The target was the DUF2442 domain-containing protein from Sulfobacillus.

Target sequence: MHPPTRRIQRVFPIYPTYLLLEFDTGEYRIADFSAEVERGGKLFEPLKQWAFFRQVQVDEDQISIVWPNGLDVDPGVLYVESKPITIRQLMES

Starting nanobody, numbered sequentially along the chain: QVQLQESGGGLVQAGGSLRLSCAASGSISNLHRMGWYRQAPGKQRELVAAIKSDGRTRYANSVKGRFTISRDNAANTVYLQMNSLKPEDTAVYYCNVMYIIGGLRADEYWGQGTQVTVSS

In silico complex, binder last:
Amino acid sequence: MHPPTRRIQRVFPIYPTYLLLEFDTGEYRIADFSAEVERGGKLFEPLKQWAFFRQVQVDEDQISIVWPNGLDVDPGVLYVESKPITIRQLMES
Amino acid sequence: QVQLQESGGGLVQAGGSLRLSCAASGSISNLHRMGWYRQAPGKQRELVAAIKSDGRTRYANSVKGRFTISRDNAANTVYLQMNSLKPEDTAVYYCNVMYIIGGLRADEYWGQGTQVTVSS
Repeated sequence: MHPPTRRIQRVFPIYPTYLLLEFDTGEYRIADFSAEVERGGKLFEPLKQWAFFRQVQVDEDQISIVWPNGLDVDPGVLYVESKPITIRQLMES
Repeated sequence: QVQLQESGGGLVQAGGSLRLSCAASGSISNLHRMGWYRQAPGKQRELVAAIKSDGRTRYANSVKGRFTISRDNAANTVYLQMNSLKPEDTAVYYCNVMYIIGGLRADEYWGQGTQVTVSS
């Protein structure tokens, strides 16, 4: 089964390796990259550095997120693997 | 577990064309993203082009309009058609695949590289 296709409107990096994602539905979700950062690899290793991790951007042409080294992640994967956030959770942080 | 073999590099005059191929073998189910990186002497390895299993592509700005990436999912092979080659395209070109193991996690596999040299 394919992950559902979603469009990401904005991405907000959160120290040390989290992304707050705003989807085109108005829904907010948190994606946790801690495991990918710990695993490493030539493309994932730079994500260990906050200065690099925070450079993530929405790629408007491909409807994905991308880091400066060309590593990207599809919005459907991000949606399935992220967790929803409620307004109460945001207010309590 | 995944082995990559690049081919198609060589010497070509400026303005010419080359077609690179990269065949993946081994445990090749769930190959999600295939692509090409290049590294010139004294420079960092940079993305050239990538293609996902659904056909979506990404290109470095320096090659847009000149290079075309494609893949044959049945053959687990990715191609890079390089047209209008310039001397600054001279580099070792590396095949890269990303094997999705679940969630946001991926394994990276790299080929040994193939030399492309563009003479003026």

None of these binders was made or assayed, so every structure and binding effect is a prediction.

## Mutant 1

The first edit was Arg56→Thr, in CDR2. The arginine had formed a salt bridge with target Asp74 and a hydrogen bond to the target's Gln62 backbone. The edit was predicted to be harmful and was dropped. No reliable binding pose emerged, perhaps because threonine lacks arginine's reach.

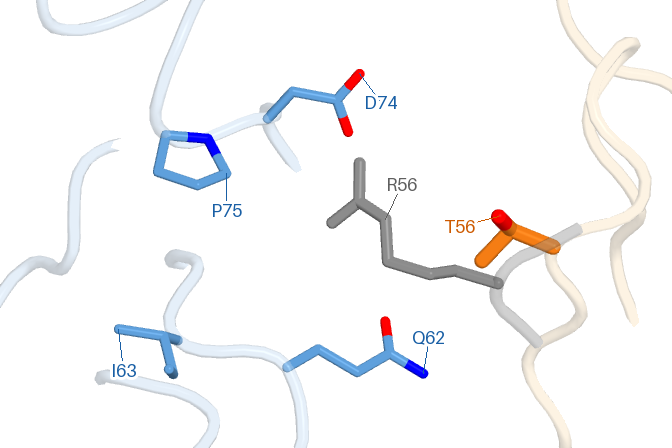
Arg56→Thr near target Gln62 and Asp74, with the old side chain gray, the new one orange and target residues blue. Here and below, any dashes link polar atoms that lie close in one sampled model; some don't hold up in repeat predictions, and the text doesn't count them.

## Mutant 2

Arg105→Gly/Asp107→Tyr changed CDR3. Arg105 had contacted target Glu36 but sat near the like-charged target Arg39, which Asp107 only grazed.

Predicted affinity increased, and this mutant became the parent sequence. Gly105 kept the backbone hydrogen bond to target Glu36, Tyr107 lay against target Arg39, and the binder's Gly103 backbone bonded to target Glu81. Reduced repulsion and added packing may both have contributed.

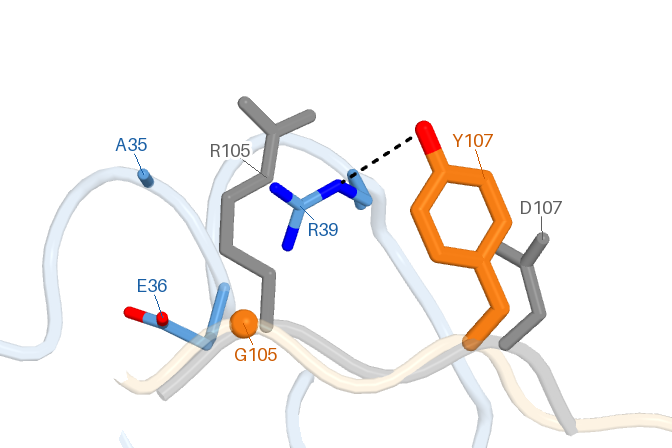
Arg105→Gly/Asp107→Tyr beside target Glu36 and Arg39.

## Mutant 3

Next came Thr57→His/Arg58→Leu/Leu104→Tyr/Glu108→Met. Thr57 had bonded to target Gln62, and Arg58 had paired with target Asp59 and Asp72. Leu104 had nestled among target Phe33, Val77 and Leu78, while Glu108 bonded to the target backbone from Lys42 to Phe44.

The modelled interface deteriorated sharply, and the parent sequence stayed. With no dependable pose, no single edit could be blamed, although two polar anchors had been removed together.

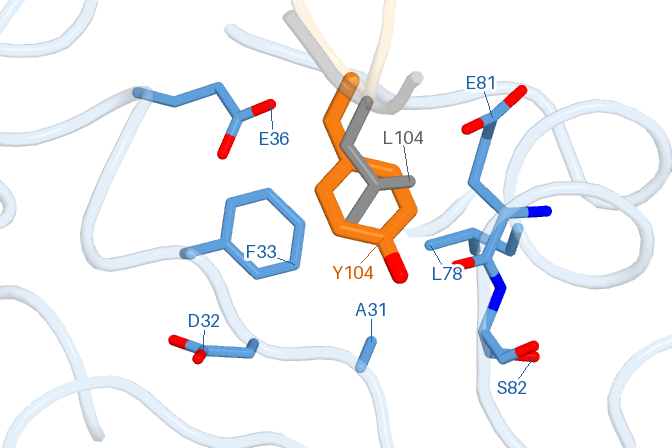
Leu104→Tyr among target Phe33, Glu36, Leu78 and Glu81.

## Mutant 4

In Arg33→Ser/Arg58→Asn/Gly103→His/Ala106→Tyr, both arginines had formed salt bridges with target Asp72. The Gly103 backbone had bonded to target Glu81, and Ala106 had touched target Phe44.

The set was predicted to be strongly deleterious and was discarded. The binder found no convincing placement, possibly because the target's acidic patch had lost two positive partners.

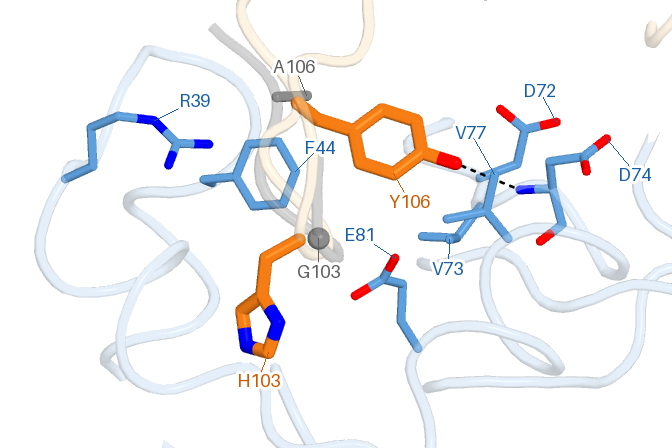
Ala106→Tyr/Gly103→His near target Phe44, Val77 and Glu81.

## Mutant 5

Arg58→Tyr was tried alone. Besides pairing with target Asp59 and Asp72, this arginine had bonded to target Ser64 and rested on target Val66.

Predicted affinity decreased, so arginine stayed. The tyrosine made no lasting contact, and binder Tyr37 lost its bond to the target's Asn69 backbone. A neutral ring apparently could not replace a charge spanning two carboxylates.

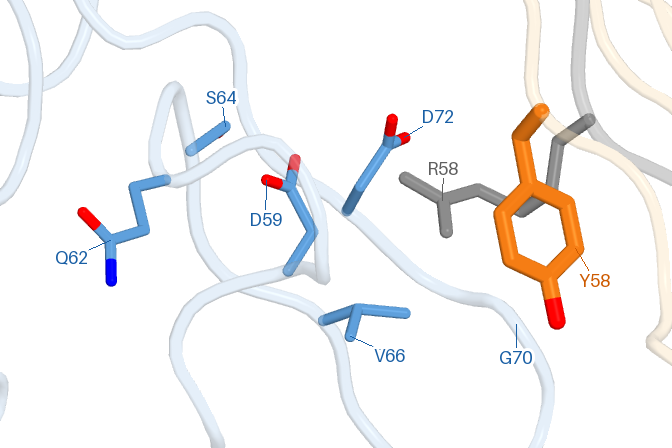
Arg58→Tyr near target Asp59, Ser64, Val66 and Asp72.

## Mutant 6

Lys52→Trp replaced a CDR2 residue that had formed salt bridges with target Asp72 and Asp74. It was predicted to be harmful and was not kept. Tryptophan merely leaned on target Asp72, probably offering too little in exchange for lysine's polar contacts.

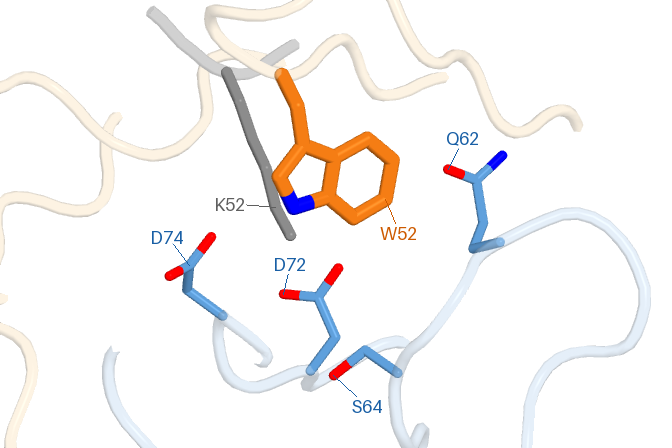
Lys52→Trp beside target Asp72 and Asp74.

## Mutant 7

Ile100→Pro/Gly102→Glu/Leu104→Tyr/Ala106→Leu reworked CDR3. Ile100 and Gly102 had made no persistent contact, Leu104 had lain against target Phe33 and Leu78, and Ala106 had touched target Phe44.

The modelled interface improved, giving a new parent sequence. Leu106 reached target Phe44, Val73 and Val77, and its backbone bonded to target Glu36 and Arg39. Tyr104 gave up leucine's packing and made a backbone bond to target Arg39, while Pro100 and Glu102 made little or no contact. Better filling of the hydrophobic patch was a plausible cause, but no edit was isolated.

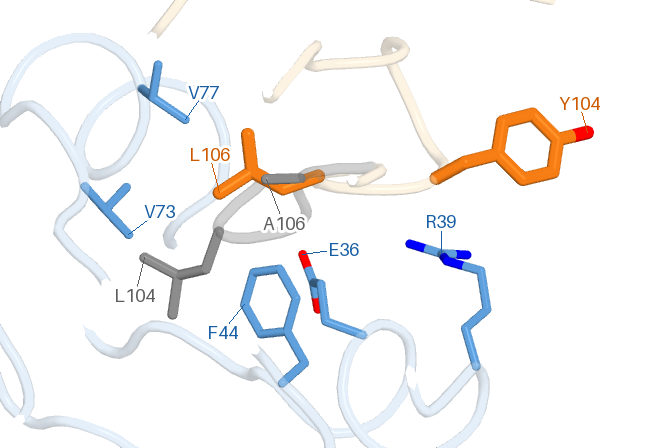
Leu104→Tyr/Ala106→Leu near target Arg39, Phe44, Val73 and Val77, with the old binder superimposed on the new pose.

## Mutant 8

Lys52→Tyr revisited the lysine, which now touched target Asp74 and formed a salt bridge with target Asp72.

Predicted affinity increased greatly, and the edit entered the parent sequence. Tyrosine hydrogen-bonded to target Asp72 and packed against target Ile63, Ser64, Asp74 and Pro75, although binder Arg56 lost its salt bridge. Unlike tryptophan in the earlier background, it seemed to combine broad packing with a well-placed hydrogen bond donor.

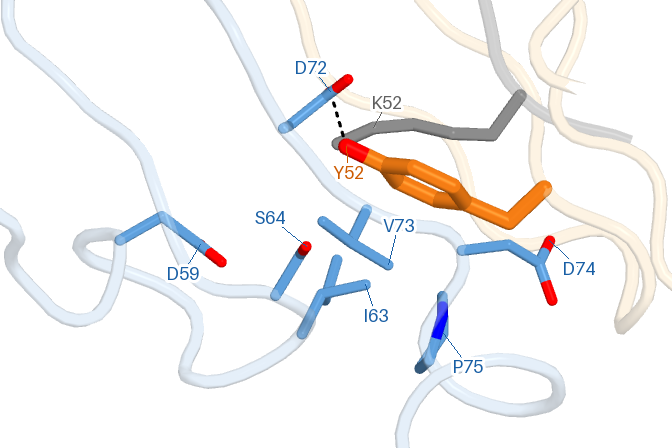
Lys52→Tyr among target Ile63, Ser64, Asp72, Asp74 and Pro75.

## Mutant 9

Leu106→Tyr/Tyr107→Lys replaced the leucine on the target's Phe44 patch and the tyrosine that bonded to target Arg39. The pair was predicted to be neutral, and the parent sequence was retained.

The binder shifted, with Tyr106 packing on target Phe44, Leu71 and Val73 and bonding to the target backbone at Asp72 and Asp74. Lys107 held no stable contact, so gains and losses may have cancelled.

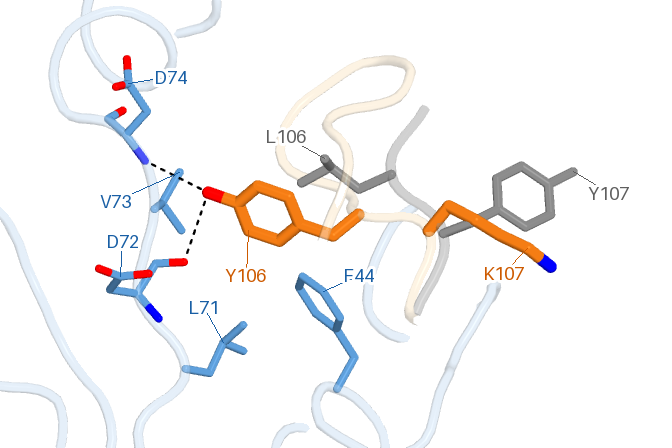
Leu106→Tyr/Tyr107→Lys near target Phe44, Leu71 and Val73, with the old binder superimposed on the new pose.

## Mutant 10

The next mutant was Tyr52→Trp/Arg56→Tyr/Arg58→His/Tyr107→Gln. All three CDR2 residues had touched target Ile63, with Tyr52 and Arg58 also engaging target Asp72. Tyr107 had rested on target Arg39.

The combination was predicted to be very harmful and was rejected. It gave no trustworthy pose, consistent with the earlier costs of tryptophan at position 52 and of losing Arg58.

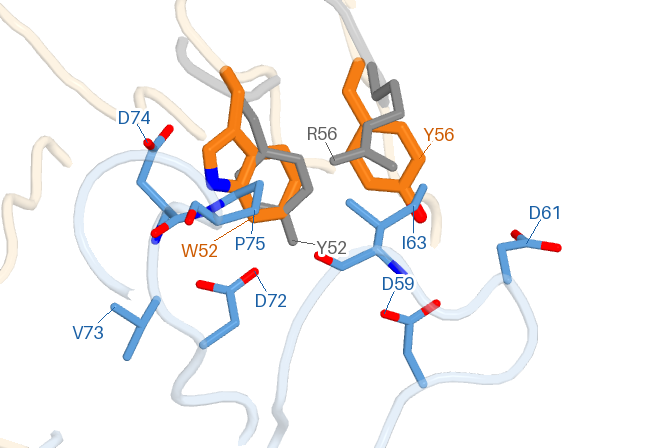
Arg56→Tyr/Tyr52→Trp near target Ile63, Asp72 and Asp74, with the mutant superimposed on the earlier pose.

## Mutant 11

In Ser53→Asn/Arg58→Lys, the serine had bonded to target Asp74 through both side chain and backbone, and the arginine had bridged target Asp59 and Asp72.

Predicted affinity decreased, and neither edit survived. Asn53 kept only the backbone bond, and Lys58 paired only with target Asp59. Arginine's broad guanidinium group may matter beyond its charge, though the serine edit could share the blame.

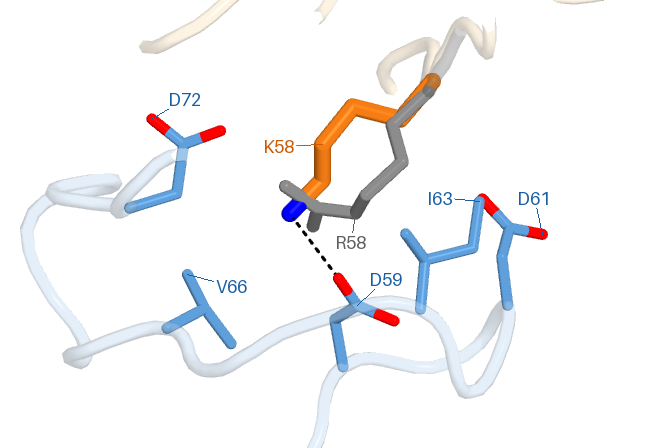
Arg58→Lys near target Asp59 and Asp72.

## Mutant 12

Arg33→Gln/Tyr52→Lys altered two residues that had each contacted target Asp72 and Asp74. The modelled interface deteriorated, leaving the parent sequence unchanged.

Gln33 only brushed target Asp72. Lys52 formed salt bridges with both aspartates, but these apparently did not make up for tyrosine's packing and the lost Arg33 charge.

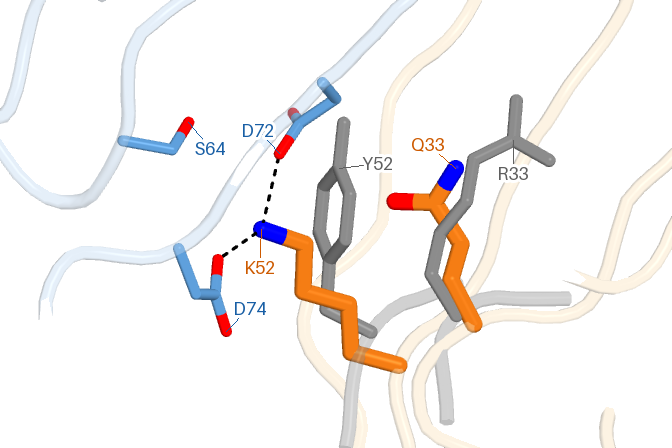
Tyr52→Lys/Arg33→Gln near target Asp72 and Asp74, with the old binder superimposed on the new pose.

## Mutant 13

Met98→Leu/Ile101→Ala returned to CDR3, where Met98 had touched target Leu43 and Phe44 and Ile101 had made no regular contact. The pair was predicted to be beneficial and was carried into the parent sequence.

Leu98 packed on target Leu43, and Ala101 grazed target Arg39. The binder shifted, its His32 gaining a hydrogen bond to target Asp72, while its Arg33 and Tyr37 regained bonds to the target backbone. The benefit may have come from this reseating, since the edited residues themselves added little contact.

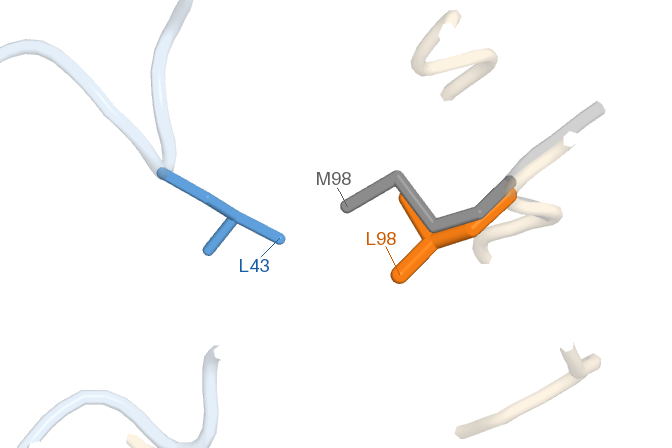
Met98→Leu beside target Leu43, with the old binder superimposed on the new pose.

## Mutant 14

Before Leu106→Lys/Tyr107→Phe, the leucine had touched target Phe44 and bonded through its backbone to target Arg39, which the tyrosine barely reached.

Predicted affinity decreased steeply, and both edits were dropped. Lys106 still touched target Phe44 but lost the backbone bond, Phe107 made no sustained contact, and binder His32 disengaged. A positive charge probably suited this greasy patch near target Arg39 poorly.

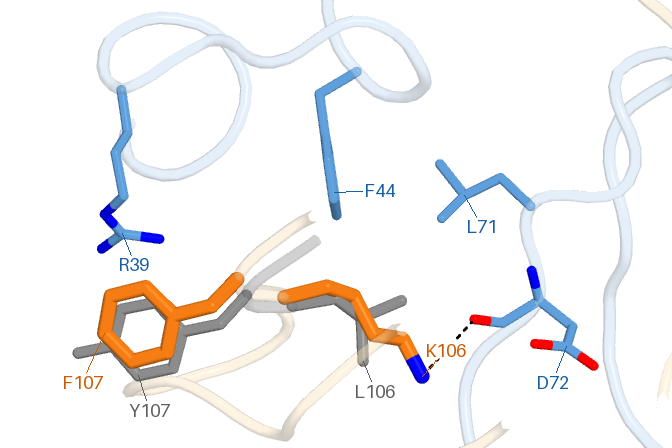
Leu106→Lys/Tyr107→Phe near target Arg39, Phe44 and Leu71.

## Mutant 15

Asn96→Asp/Leu106→Pro changed an asparagine with no steady contact and the same leucine beside target Arg39 and Phe44. The mutant was predicted to be highly deleterious and was set aside.

Asp96 stayed off the target. Pro106 still met target Phe44, but the backbone bond vanished and the pose moved. Proline, which restricts the backbone and lacks an amide hydrogen, may have distorted the loop.

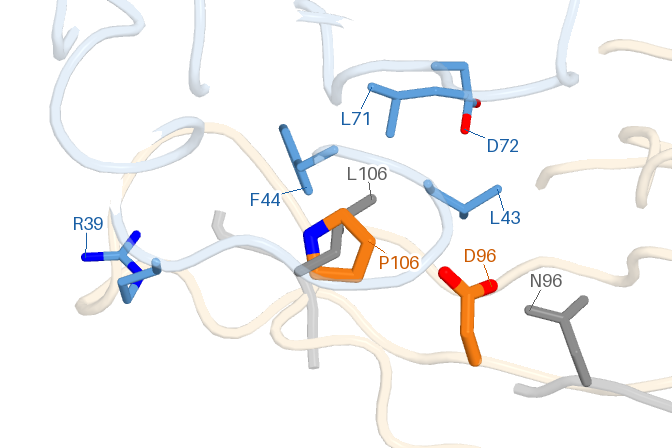
Leu106→Pro/Asn96→Asp near target Arg39, Leu43 and Phe44.

## Mutant 16

Leu98→Ile swapped the residue resting on target Leu43 for its isomer. The modelled interface deteriorated markedly, so leucine remained.

Isoleucine scarcely reached target Leu43, and binder Arg45 lost contact with target Lys42. Branching next to the backbone probably fitted worse than the shapes of leucine or methionine.

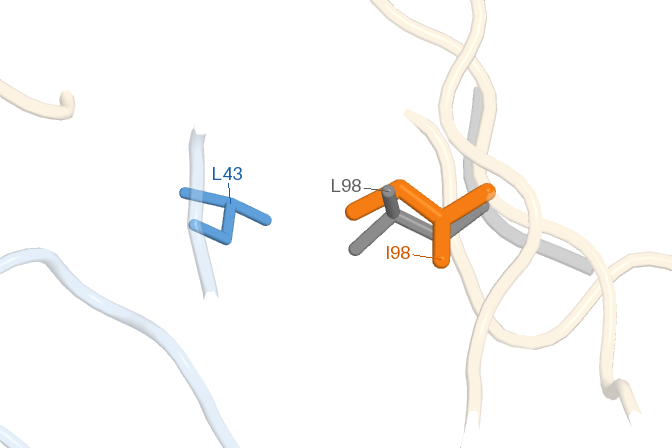
Leu98→Ile beside target Leu43.

## Mutant 17

In His32→Asn/Arg56→Tyr, the histidine had bonded to target Asp72 and touched target Asp74, while the arginine had lain on target Ile63. The pair was predicted to be severely harmful and was not adopted.

Tyr56 gained a hydrogen bond to target Asp61, but Asn32 lost hold of the target and binder Tyr52 no longer packed on target Asp72. A looser grip on that aspartate was the likely cost.

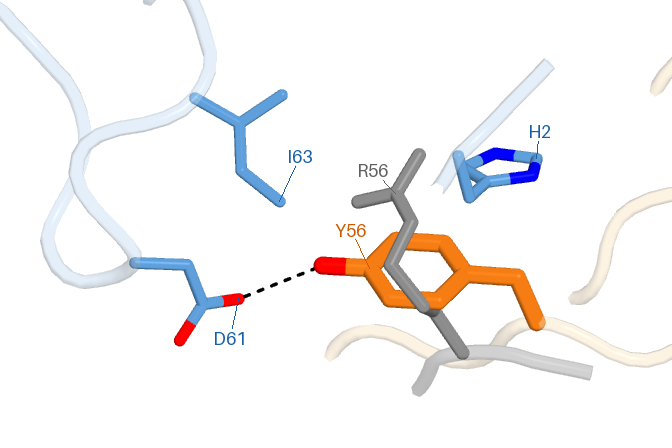
Arg56→Tyr near target His2, Asp61 and Ile63.

## What the predictions favor

The best design was mutant 13, with a confidently modelled interface and far higher predicted affinity than the start. It carried Lys52→Tyr/Met98→Leu/Ile100→Pro/Ile101→Ala/Gly102→Glu/Leu104→Tyr/Arg105→Gly/Ala106→Leu/Asp107→Tyr.

Final sequence: QVQLQESGGGLVQAGGSLRLSCAASGSISNLHRMGWYRQAPGKQRELVAAIYSDGRTRYANSVKGRFTISRDNAANTVYLQMNSLKPEDTAVYYCNVLYPAEGYGLYEYWGQGTQVTVSS

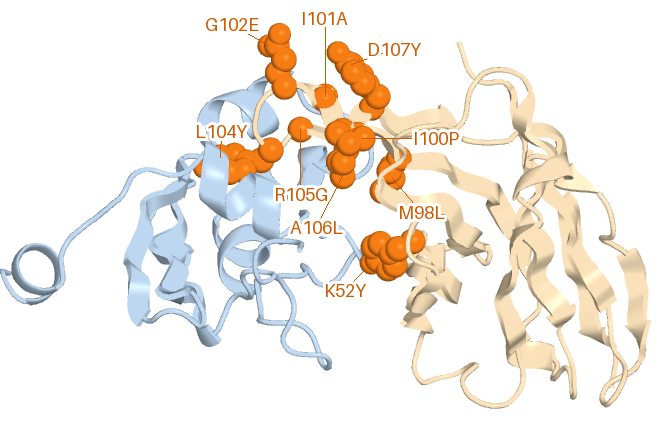
The final complex, with the target pale blue, the binder pale orange and side chains that differ from the start as orange spheres.

The predictions favored surrounding target Asp72 with hydrogen bond donors and positive charge, supplied by binder His32, Arg33, Tyr52 and Arg58. Tyrosine at position 52 was the clearest single gain, and every mutant that replaced Arg56 or Arg58 fared worse.

On the hydrophobic side, they favored binder Leu98 against target Leu43, and leucine or possibly tyrosine at binder position 106 against target Phe44. In the final model, binder Tyr104 packed among target Phe33, Val73 and Leu78. Binder Glu108 bonded to the target backbone at Lys42 and Leu43, where framework Trp110 also packed, though neither was tested alone.

Within the binder, the predictions argued against threonine at 56, tryptophan at 52, isoleucine at 98 and, less certainly, lysine or proline at 106. Even conservative swaps needed the right shape and reach.